Reshaping a nanobody against NifQ

The starting design was a nanobody seated against a largely helical surface of NifQ, a nitrogen fixation protein from an unclassified Psychromonas. All structures and binding changes described here are a computational model's predictions, not experimental observations. Residues are numbered sequentially along each chain, not by an antibody scheme.

The target: MQKNANYDEYRHIGERPIIFPFSCSVDLSALNQIFFKQIISAQLTGKAALPHGLGLDSASYNEIVKKLNCTEINALEIQWQKSERSIIHQRAEIQEELLGLRGEERNELVNLLANDANQEISDAMQIAIIVATACLTSFHLWSSLGLQDRAQLGSLLKYNFPALHAKNKNNMRWKRFFYRCLCEQGGDYICKAPTCEACRSYAECFA

The starting nanobody: DVQLVESGGGLVQPGGSLRLSCAASESLSRINLVAWYRQGPGEQRELVAVITSRGKRNYADSVKGRFTISRDNAKNMVYLLMSNLRPEDTAVYYCNRLLEGPWGQGTQVTVSS

This is the structural model for those sequences.
Amino acid sequence: MQKNANYDEYRHIGERPIIFPFSCSVDLSALNQIFFKQIISAQLTGKAALPHGLGLDSASYNEIVKKLNCTEINALEIQWQKSERSIIHQRAEIQEELLGLRGEERNELVNLLANDANQEISDAMQIAIIVATACLTSFHLWSSLGLQDRAQLGSLLKYNFPALHAKNKNNMRWKRFFYRCLCEQGGDYICKAPTCEACRSYAECFA
Amino acid sequence: DVQLVESGGGLVQPGGSLRLSCAASESLSRINLVAWYRQGPGEQRELVAVITSRGKRNYADSVKGRFTISRDNAKNMVYLLMSNLRPEDTAVYYCNRLLEGPWGQGTQVTVSS
Repeated sequence: MQKNANYDEYRHIGERPIIFPFSCSVDLSALNQIFFKQIISAQLTGKAALPHGLGLDSASYNEIVKKLNCTEINALEIQWQKSERSIIHQRAEIQEELLGLRGEERNELVNLLANDANQEISDAMQIAIIVATACLTSFHLWSSLGLQDRAQLGSLLKYNFPALHAKNKNNMRWKRFFYRCLCEQGGDYICKAPTCEACRSYAECFA
Repeated sequence: DVQLVESGGGLVQPGGSLRLSCAASESLSRINLVAWYRQGPGEQRELVAVITSRGKRNYADSVKGRFTISRDNAKNMVYLLMSNLRPEDTAVYYCNRLLEGPWGQGTQVTVSS
């Protein structure tokens, strides 16, 4: 009953569109709402290493904030606009500049994540963009995202990218695992994981 | 440098269909992601659709079920098939590699009776 009217239009290309939100379970949507609230809150309060829009286009970011309809997030956005000269603002601008310089690297990471996205979760693409953007920083991935710990990051990745999550059989640090996957796809086994991101070695790795 | 050139826009009636094309200057197999964006008059640029190297697709809520993104690596082409068009789909459409810029000239789609 809830199939999209264009279903037959897609079947011959071997792919299925993400089914409209009514077909998605509330539990799946509810988990990403928690992640969005936490990441946005952390960015707006200087506890994440992300640009203000989280690496998303402005329309997508604004739609997420609107859908969350969270009084606390709305208040933080107002406070953010009033504090444009703050050190928190300046740090976010540095992350925006970093993203501008490393857009191709970010897109390789988005492609890696999105290829294994759970197609029943329509906002997995936005999560992929946010996670990929956080990978460009010098800190641990869960910390850059403003998450509580590695376990919460694991939950986020399992929910949105279950196939990719399952491939990390040796429980490698997630950022290191992602870059190893990219190196293996390119045939470069010796690709350096960004574990020393605050030093000269990190810059030479990604120059 | 890879260039992506949009084409196929035009004037169409509500309910009509149109196919946009995005031609890549180099092998599309080297381009992991291609996205379509649009910008209506006085509006922010909006991500409309994304296709990955393995053909995984994602769409904005506003176009789900009406638009289909596809890629043909042999022809170095990405397409956006738009059906059941509405006046609010009127915009300049851009294809890009999910980067903030640089943007091409885009292709104008106008949905009007």

The nanobody's CDR1 residues N32 and L33 rested on a helical stretch of NifQ around N107, V110 and N111. In CDR2, T52 and S53 hydrogen-bonded to target N115, S53 also bonded to N111, and V50 and N58 lay against target M125. CDR3 set L98 against target V110 and I129 and paired R97 with target E104. From the framework, D61 formed a salt bridge with target K67. Each mutant was built on the best design so far, the baseline, and compared with it. Every swap below is in the nanobody.

The first mutant combined T52N in CDR2 with L99A in CDR3, and predicted binding was sharply reduced. T52 had packed against target A114 and hydrogen-bonded to N115, while L99 had no steady partner. The mutant could not be placed with confidence. Losing the threonine's fit is a plausible cause, but the two swaps could not be separated, and both were dropped.

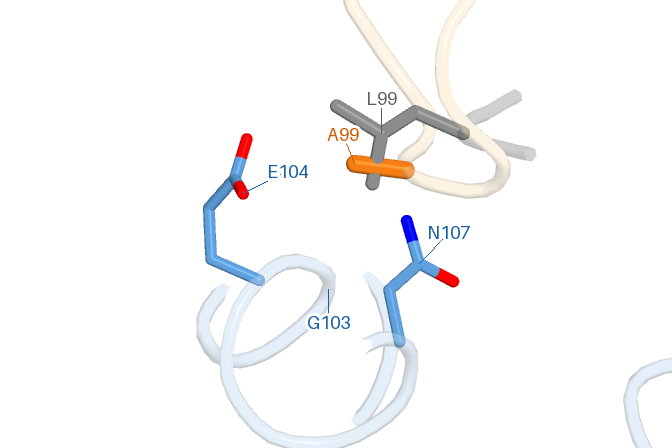
L99A laid onto the earlier pose near target G103, E104 and N107, with the old side chain gray, the new one orange and target residues blue. Here and below, any dashes link polar atoms that lie close in one sampled model; the discussion ignores those that don't recur across predictions.

Pairing T52L with K56R also made the modelled interface deteriorate badly, again leaving no reliable pose. Both original CDR2 residues had touched target N115. Leucine lacks threonine's hydroxyl and takes more room, so it may have fitted poorly there, although this mutant alone could not assign the blame.

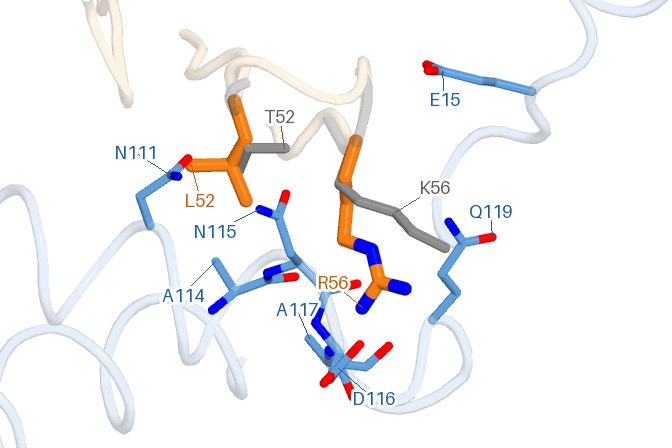
T52L and K56R laid onto the earlier pose near target A114, N115 and A117.

With N32L in CDR1, predicted binding was essentially unchanged. The asparagine had leaned on target N111, and the leucine kept that contact while reaching E108 as well. A greasy side chain probably gained little from such polar neighbours, and the starting design remained the baseline.

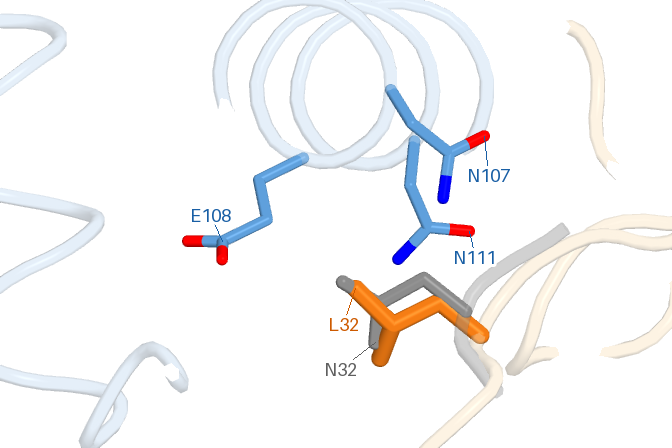
N32L beside target N107, E108 and N111.

S53D, in CDR2, improved predicted binding. Like the serine, the aspartate hydrogen-bonded to target N111 and N115 and kept a backbone bond to N111. The partners were the same, so they did not explain the gain by themselves. A carboxylate is a good acceptor for the amide hydrogens of asparagine, and may have made the same bonds more favorable. This mutant became the baseline.

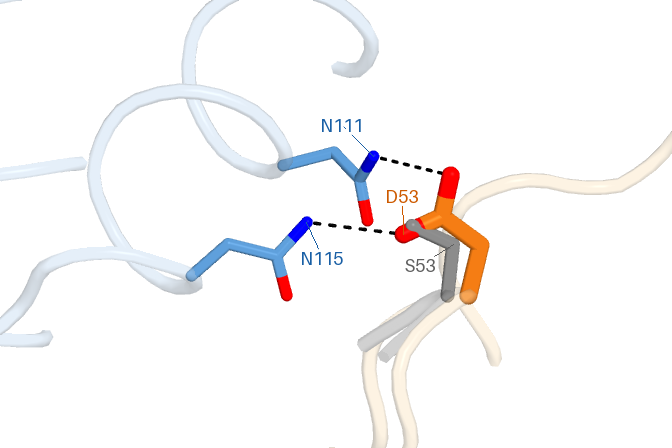
S53D with target N111 and N115.

The swap L99F in CDR3 reduced predicted binding. In the new baseline L99 touched target G103, and the phenylalanine added contact with N107. However, the nanobody's R97 lost a backbone hydrogen bond to that same N107. In this pose the ring seemed to cost more than it brought, and the mutant was set aside.

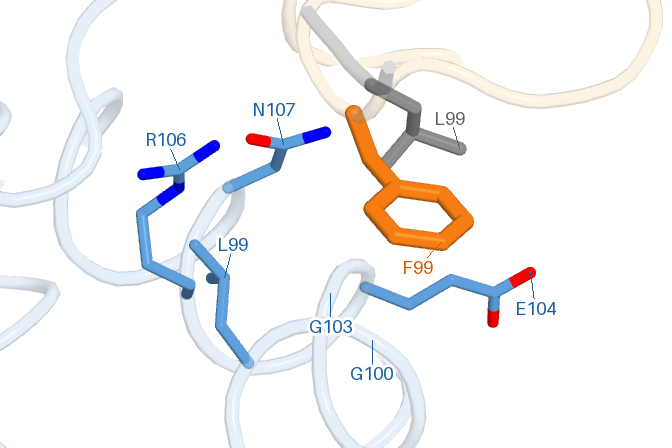
L99F near target G103, E104, R106 and N107.

When N58F in CDR2 was combined with L99F, the modelled interface improved. N58 had bonded to the backbone of target S122 and touched M125, whereas F58 packed against A114, A117 and M125, a nonpolar patch well suited to a ring. The pose shifted, and F99 now spread from target G103 across R106, N107, V110 and I129, with a backbone bond to N107.

The shift cost backbone bonds from the nanobody's L47, R97 and L98, and brought its E100 close to the like-charged target E104. Since L99F alone had lowered predicted binding, F58 may have enabled a pose in which F99 fitted. N58F was never tried alone, however, so the gain belonged to the pair, and both were carried forward.

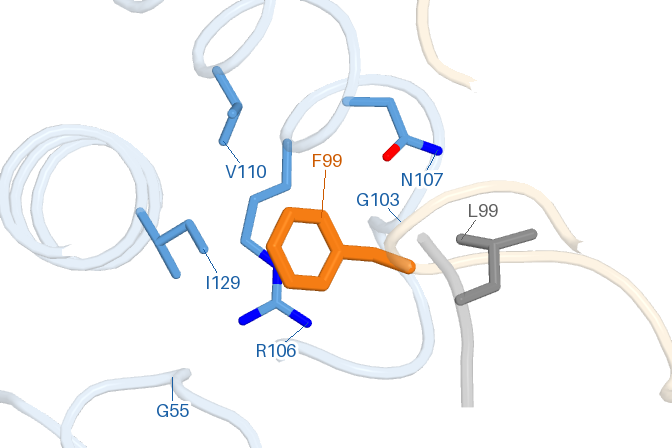
L99F near target G103, R106, N107, V110 and I129, with the old binder laid onto the new pose.

K56R on its own left predicted binding about where it was. The lysine had rested on target N115. The arginine did too, while also touching Q119 and bonding to the backbone of N115 and A117. These extra contacts brought no clear benefit, and K56 stayed. The result also pointed to T52L as the likelier problem in the earlier pair, although the baseline had since changed.

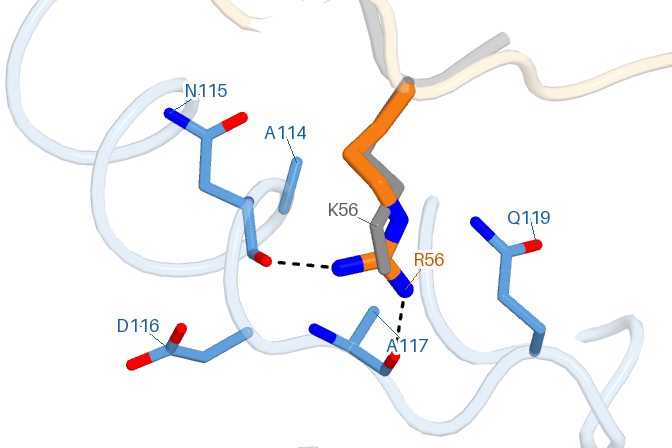
K56R alongside target N115, A117 and Q119.

After L33F in CDR1, the modelled interface deteriorated severely. Both leucine and phenylalanine packed against target N107, V110 and N111, while the nanobody's E100 drew away from G103 and E104. The contacts offered no clear explanation, but a rigid ring may have been too bulky for a spot so close against the helix.

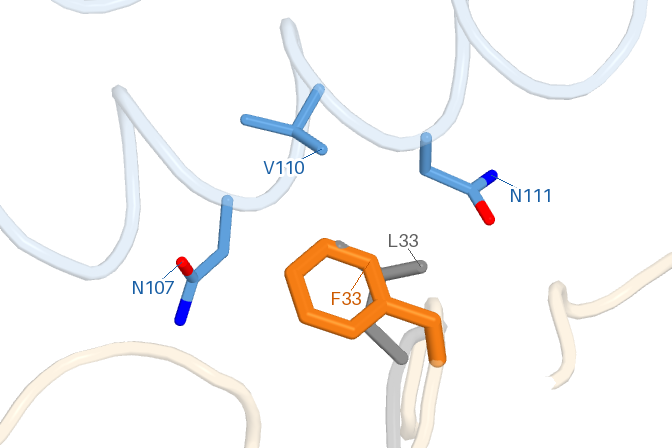
L33F against target N107, V110 and N111.

The CDR2 swap R57Q made no real difference to predicted binding. The arginine had only grazed target Q119, and the glutamine mutant formed a backbone hydrogen bond with it. Elsewhere, the nanobody's N32 traded packing on target N107 for a bond to E108. The side chain at 57 seemed to matter little, and the baseline stood.

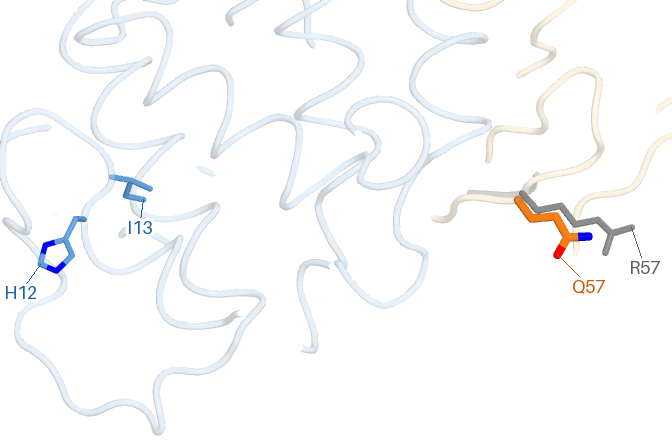
R57Q with target H12 and I13.

Predicted binding was likewise unchanged by Y59F. Neither ring at this CDR2 position made steady contact with NifQ, so the tyrosine's hydroxyl appeared to have no job at the interface. The swap was not kept.

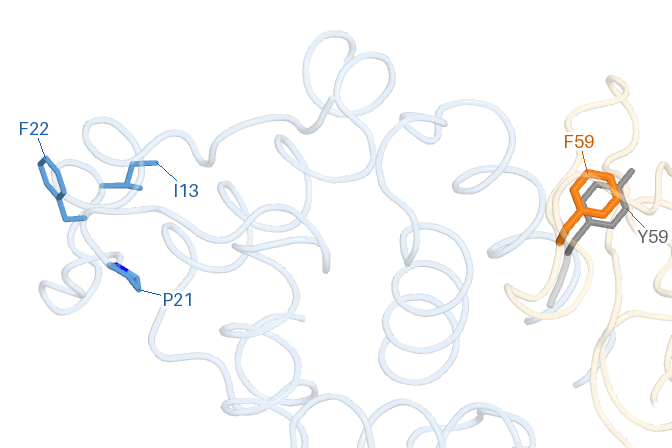
Y59F with target I13, P21 and F22.

F58I greatly reduced predicted binding. Isoleucine kept the ring's contacts with target A114 and M125 but lost A117, and the pose shifted. The nanobody's K56 picked up target A117 and Q119, while N32 and E100 slipped off N107 and G103. Being hydrophobic was apparently not enough at position 58.

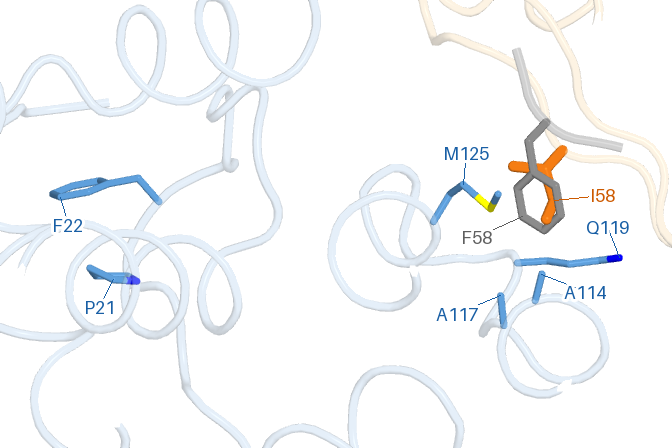
F58I near target A114, A117 and M125.

With F58L, too, the modelled interface deteriorated heavily. Leucine reached all of the ring's partners, target A114, A117 and M125, yet the same changes appeared at the nanobody's K56, N32 and E100. Together, these two mutants suggested that the broad, flat face of phenylalanine covered the patch in a way a smaller, branched side chain could not. F58 stayed.

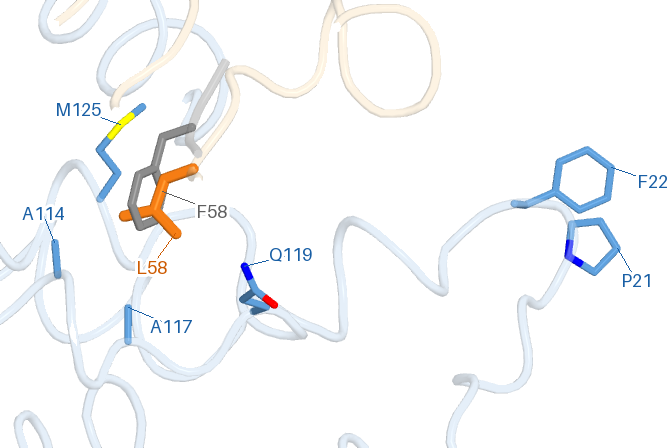
F58L near target A114, A117 and M125.

Reversing a charge with D53R sharply reduced predicted binding. The aspartate had nestled against target N111 and bonded to both N111 and N115, while the arginine mutant yielded no trustworthy pose. Serine and aspartate are both short and can accept hydrogen bonds. A long, positive side chain that only donates them probably could not fill the same role.

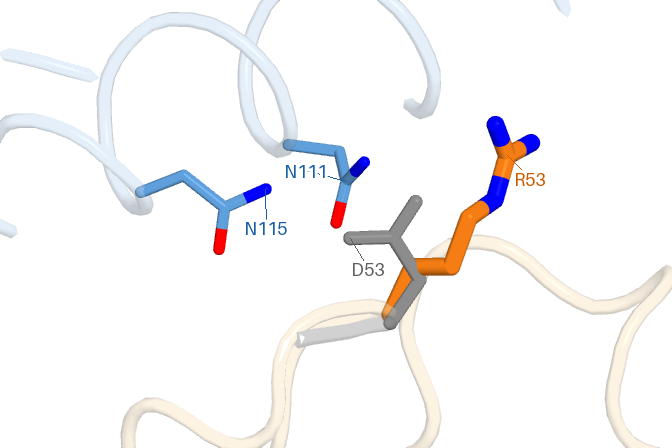
D53R laid onto the earlier pose beside target N111 and N115.

Y59W made the modelled interface deteriorate. Like tyrosine, tryptophan had no lasting contact with NifQ, so any effect was presumably indirect. The nanobody's N32 and E100 lost their packing on target N107 and G103. Since phenylalanine had been tolerated here, the larger ring may have disturbed how the nanobody sat.

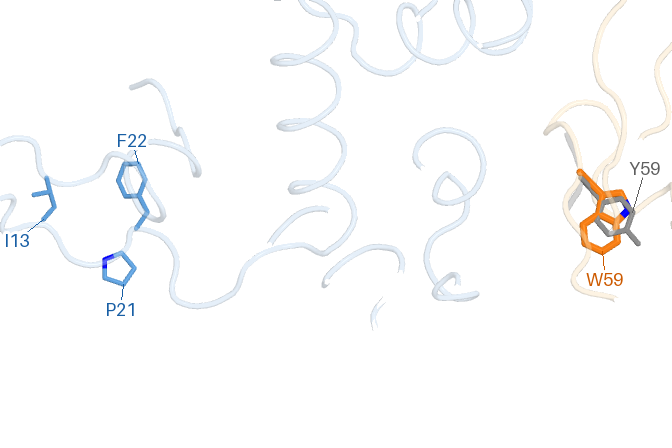
Y59W with target I13, P21 and F22.

In CDR3, L98W brought a large reduction in predicted binding. Leucine had packed against both target V110 and I129, but tryptophan held only I129, and the nanobody's N32 also lost touch with target N107. This hydrophobic site seemed better matched to a medium aliphatic side chain than to a wide double ring.

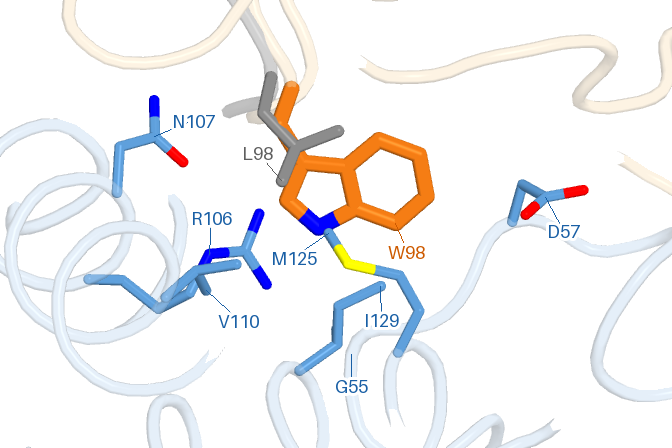
L98W near target R106, V110, M125 and I129.

For the combination of L33F and Y59R, predicted binding was strongly reduced. The pose shifted, and F33 kept target N107 and V110 but lost the leucine's contact with N111. R59, like the tyrosine, found no steady partner. L33F had already been very costly alone, so little could be concluded about the arginine, and the baseline held.

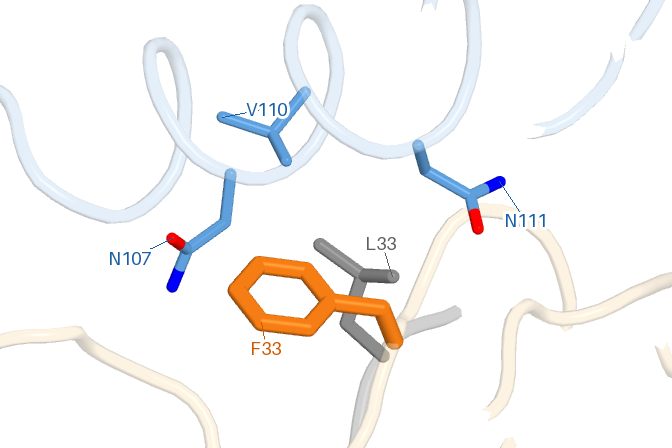
L33F beside target N107, V110 and N111.

Removing a CDR3 side chain with E100G improved the modelled interface. The glutamate had touched target G103 and bonded to the backbone of E104, but it also held its negative charge near that of E104. Glycine made no steady contact. Elsewhere, the nanobody's L47 regained its backbone bond to target D57, and R54 no longer sat near the like-charged target K167. Relief of charge repulsion probably outweighed the lost contacts, though a more flexible loop may also have helped. The swap was kept.

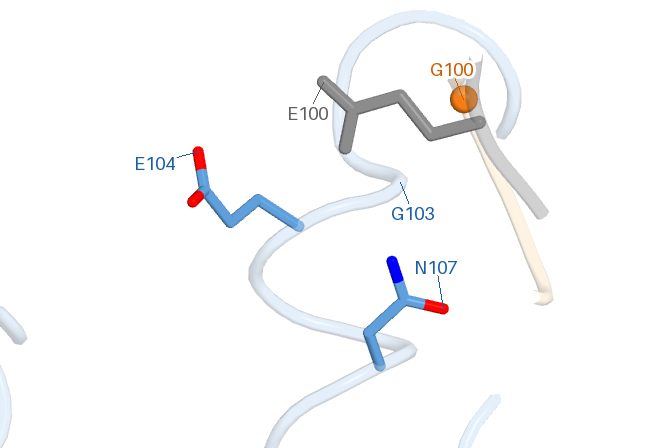
E100G near target G103, E104 and N107.

That mutant was the best design overall. It carried S53D, N58F, L99F and E100G, its interface was modelled with confidence, and its predicted binding was greatly improved over the start.

The final nanobody: DVQLVESGGGLVQPGGSLRLSCAASESLSRINLVAWYRQGPGEQRELVAVITDRGKRFYADSVKGRFTISRDNAKNMVYLLMSNLRPEDTAVYYCNRLFGGPWGQGTQVTVSS

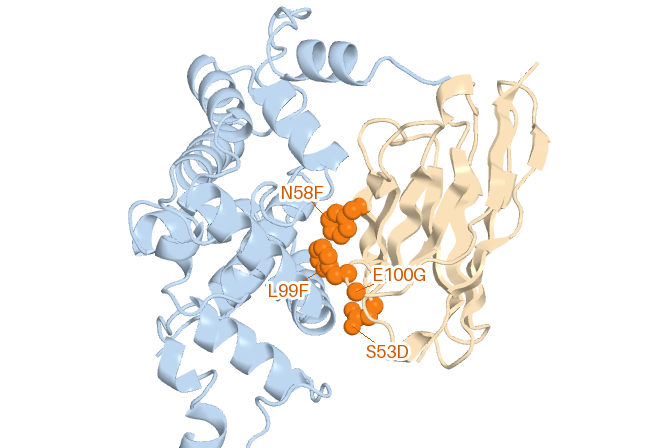
The whole final complex, with NifQ pale blue, the nanobody pale orange and side chains that differ from the start as orange spheres.

Against NifQ, the predictions favor short polar side chains facing the target's N111 and N115: aspartate at nanobody position 53 and, less certainly, threonine at 52. They favor phenylalanine at 58 over the target's A114, A117 and M125, and leucines at 33 and 98 around its V110. A phenylalanine at 99, lying between target G103 and I129, is favored only in company with F58. The salt bridges from nanobody R97 to target E104 and from D61 to target K67 persisted in the final model, though neither was tested.

The predictions argue against large rings at nanobody positions 33 and 98, branched aliphatic side chains at 58, arginine at 53, tryptophan at 59, and a glutamate at 100 facing the target's E104. Extra contacts at 32, 56 and 57 made little difference. In these models, the right size, shape and charge at the central positions counted for more than simply touching more of the target.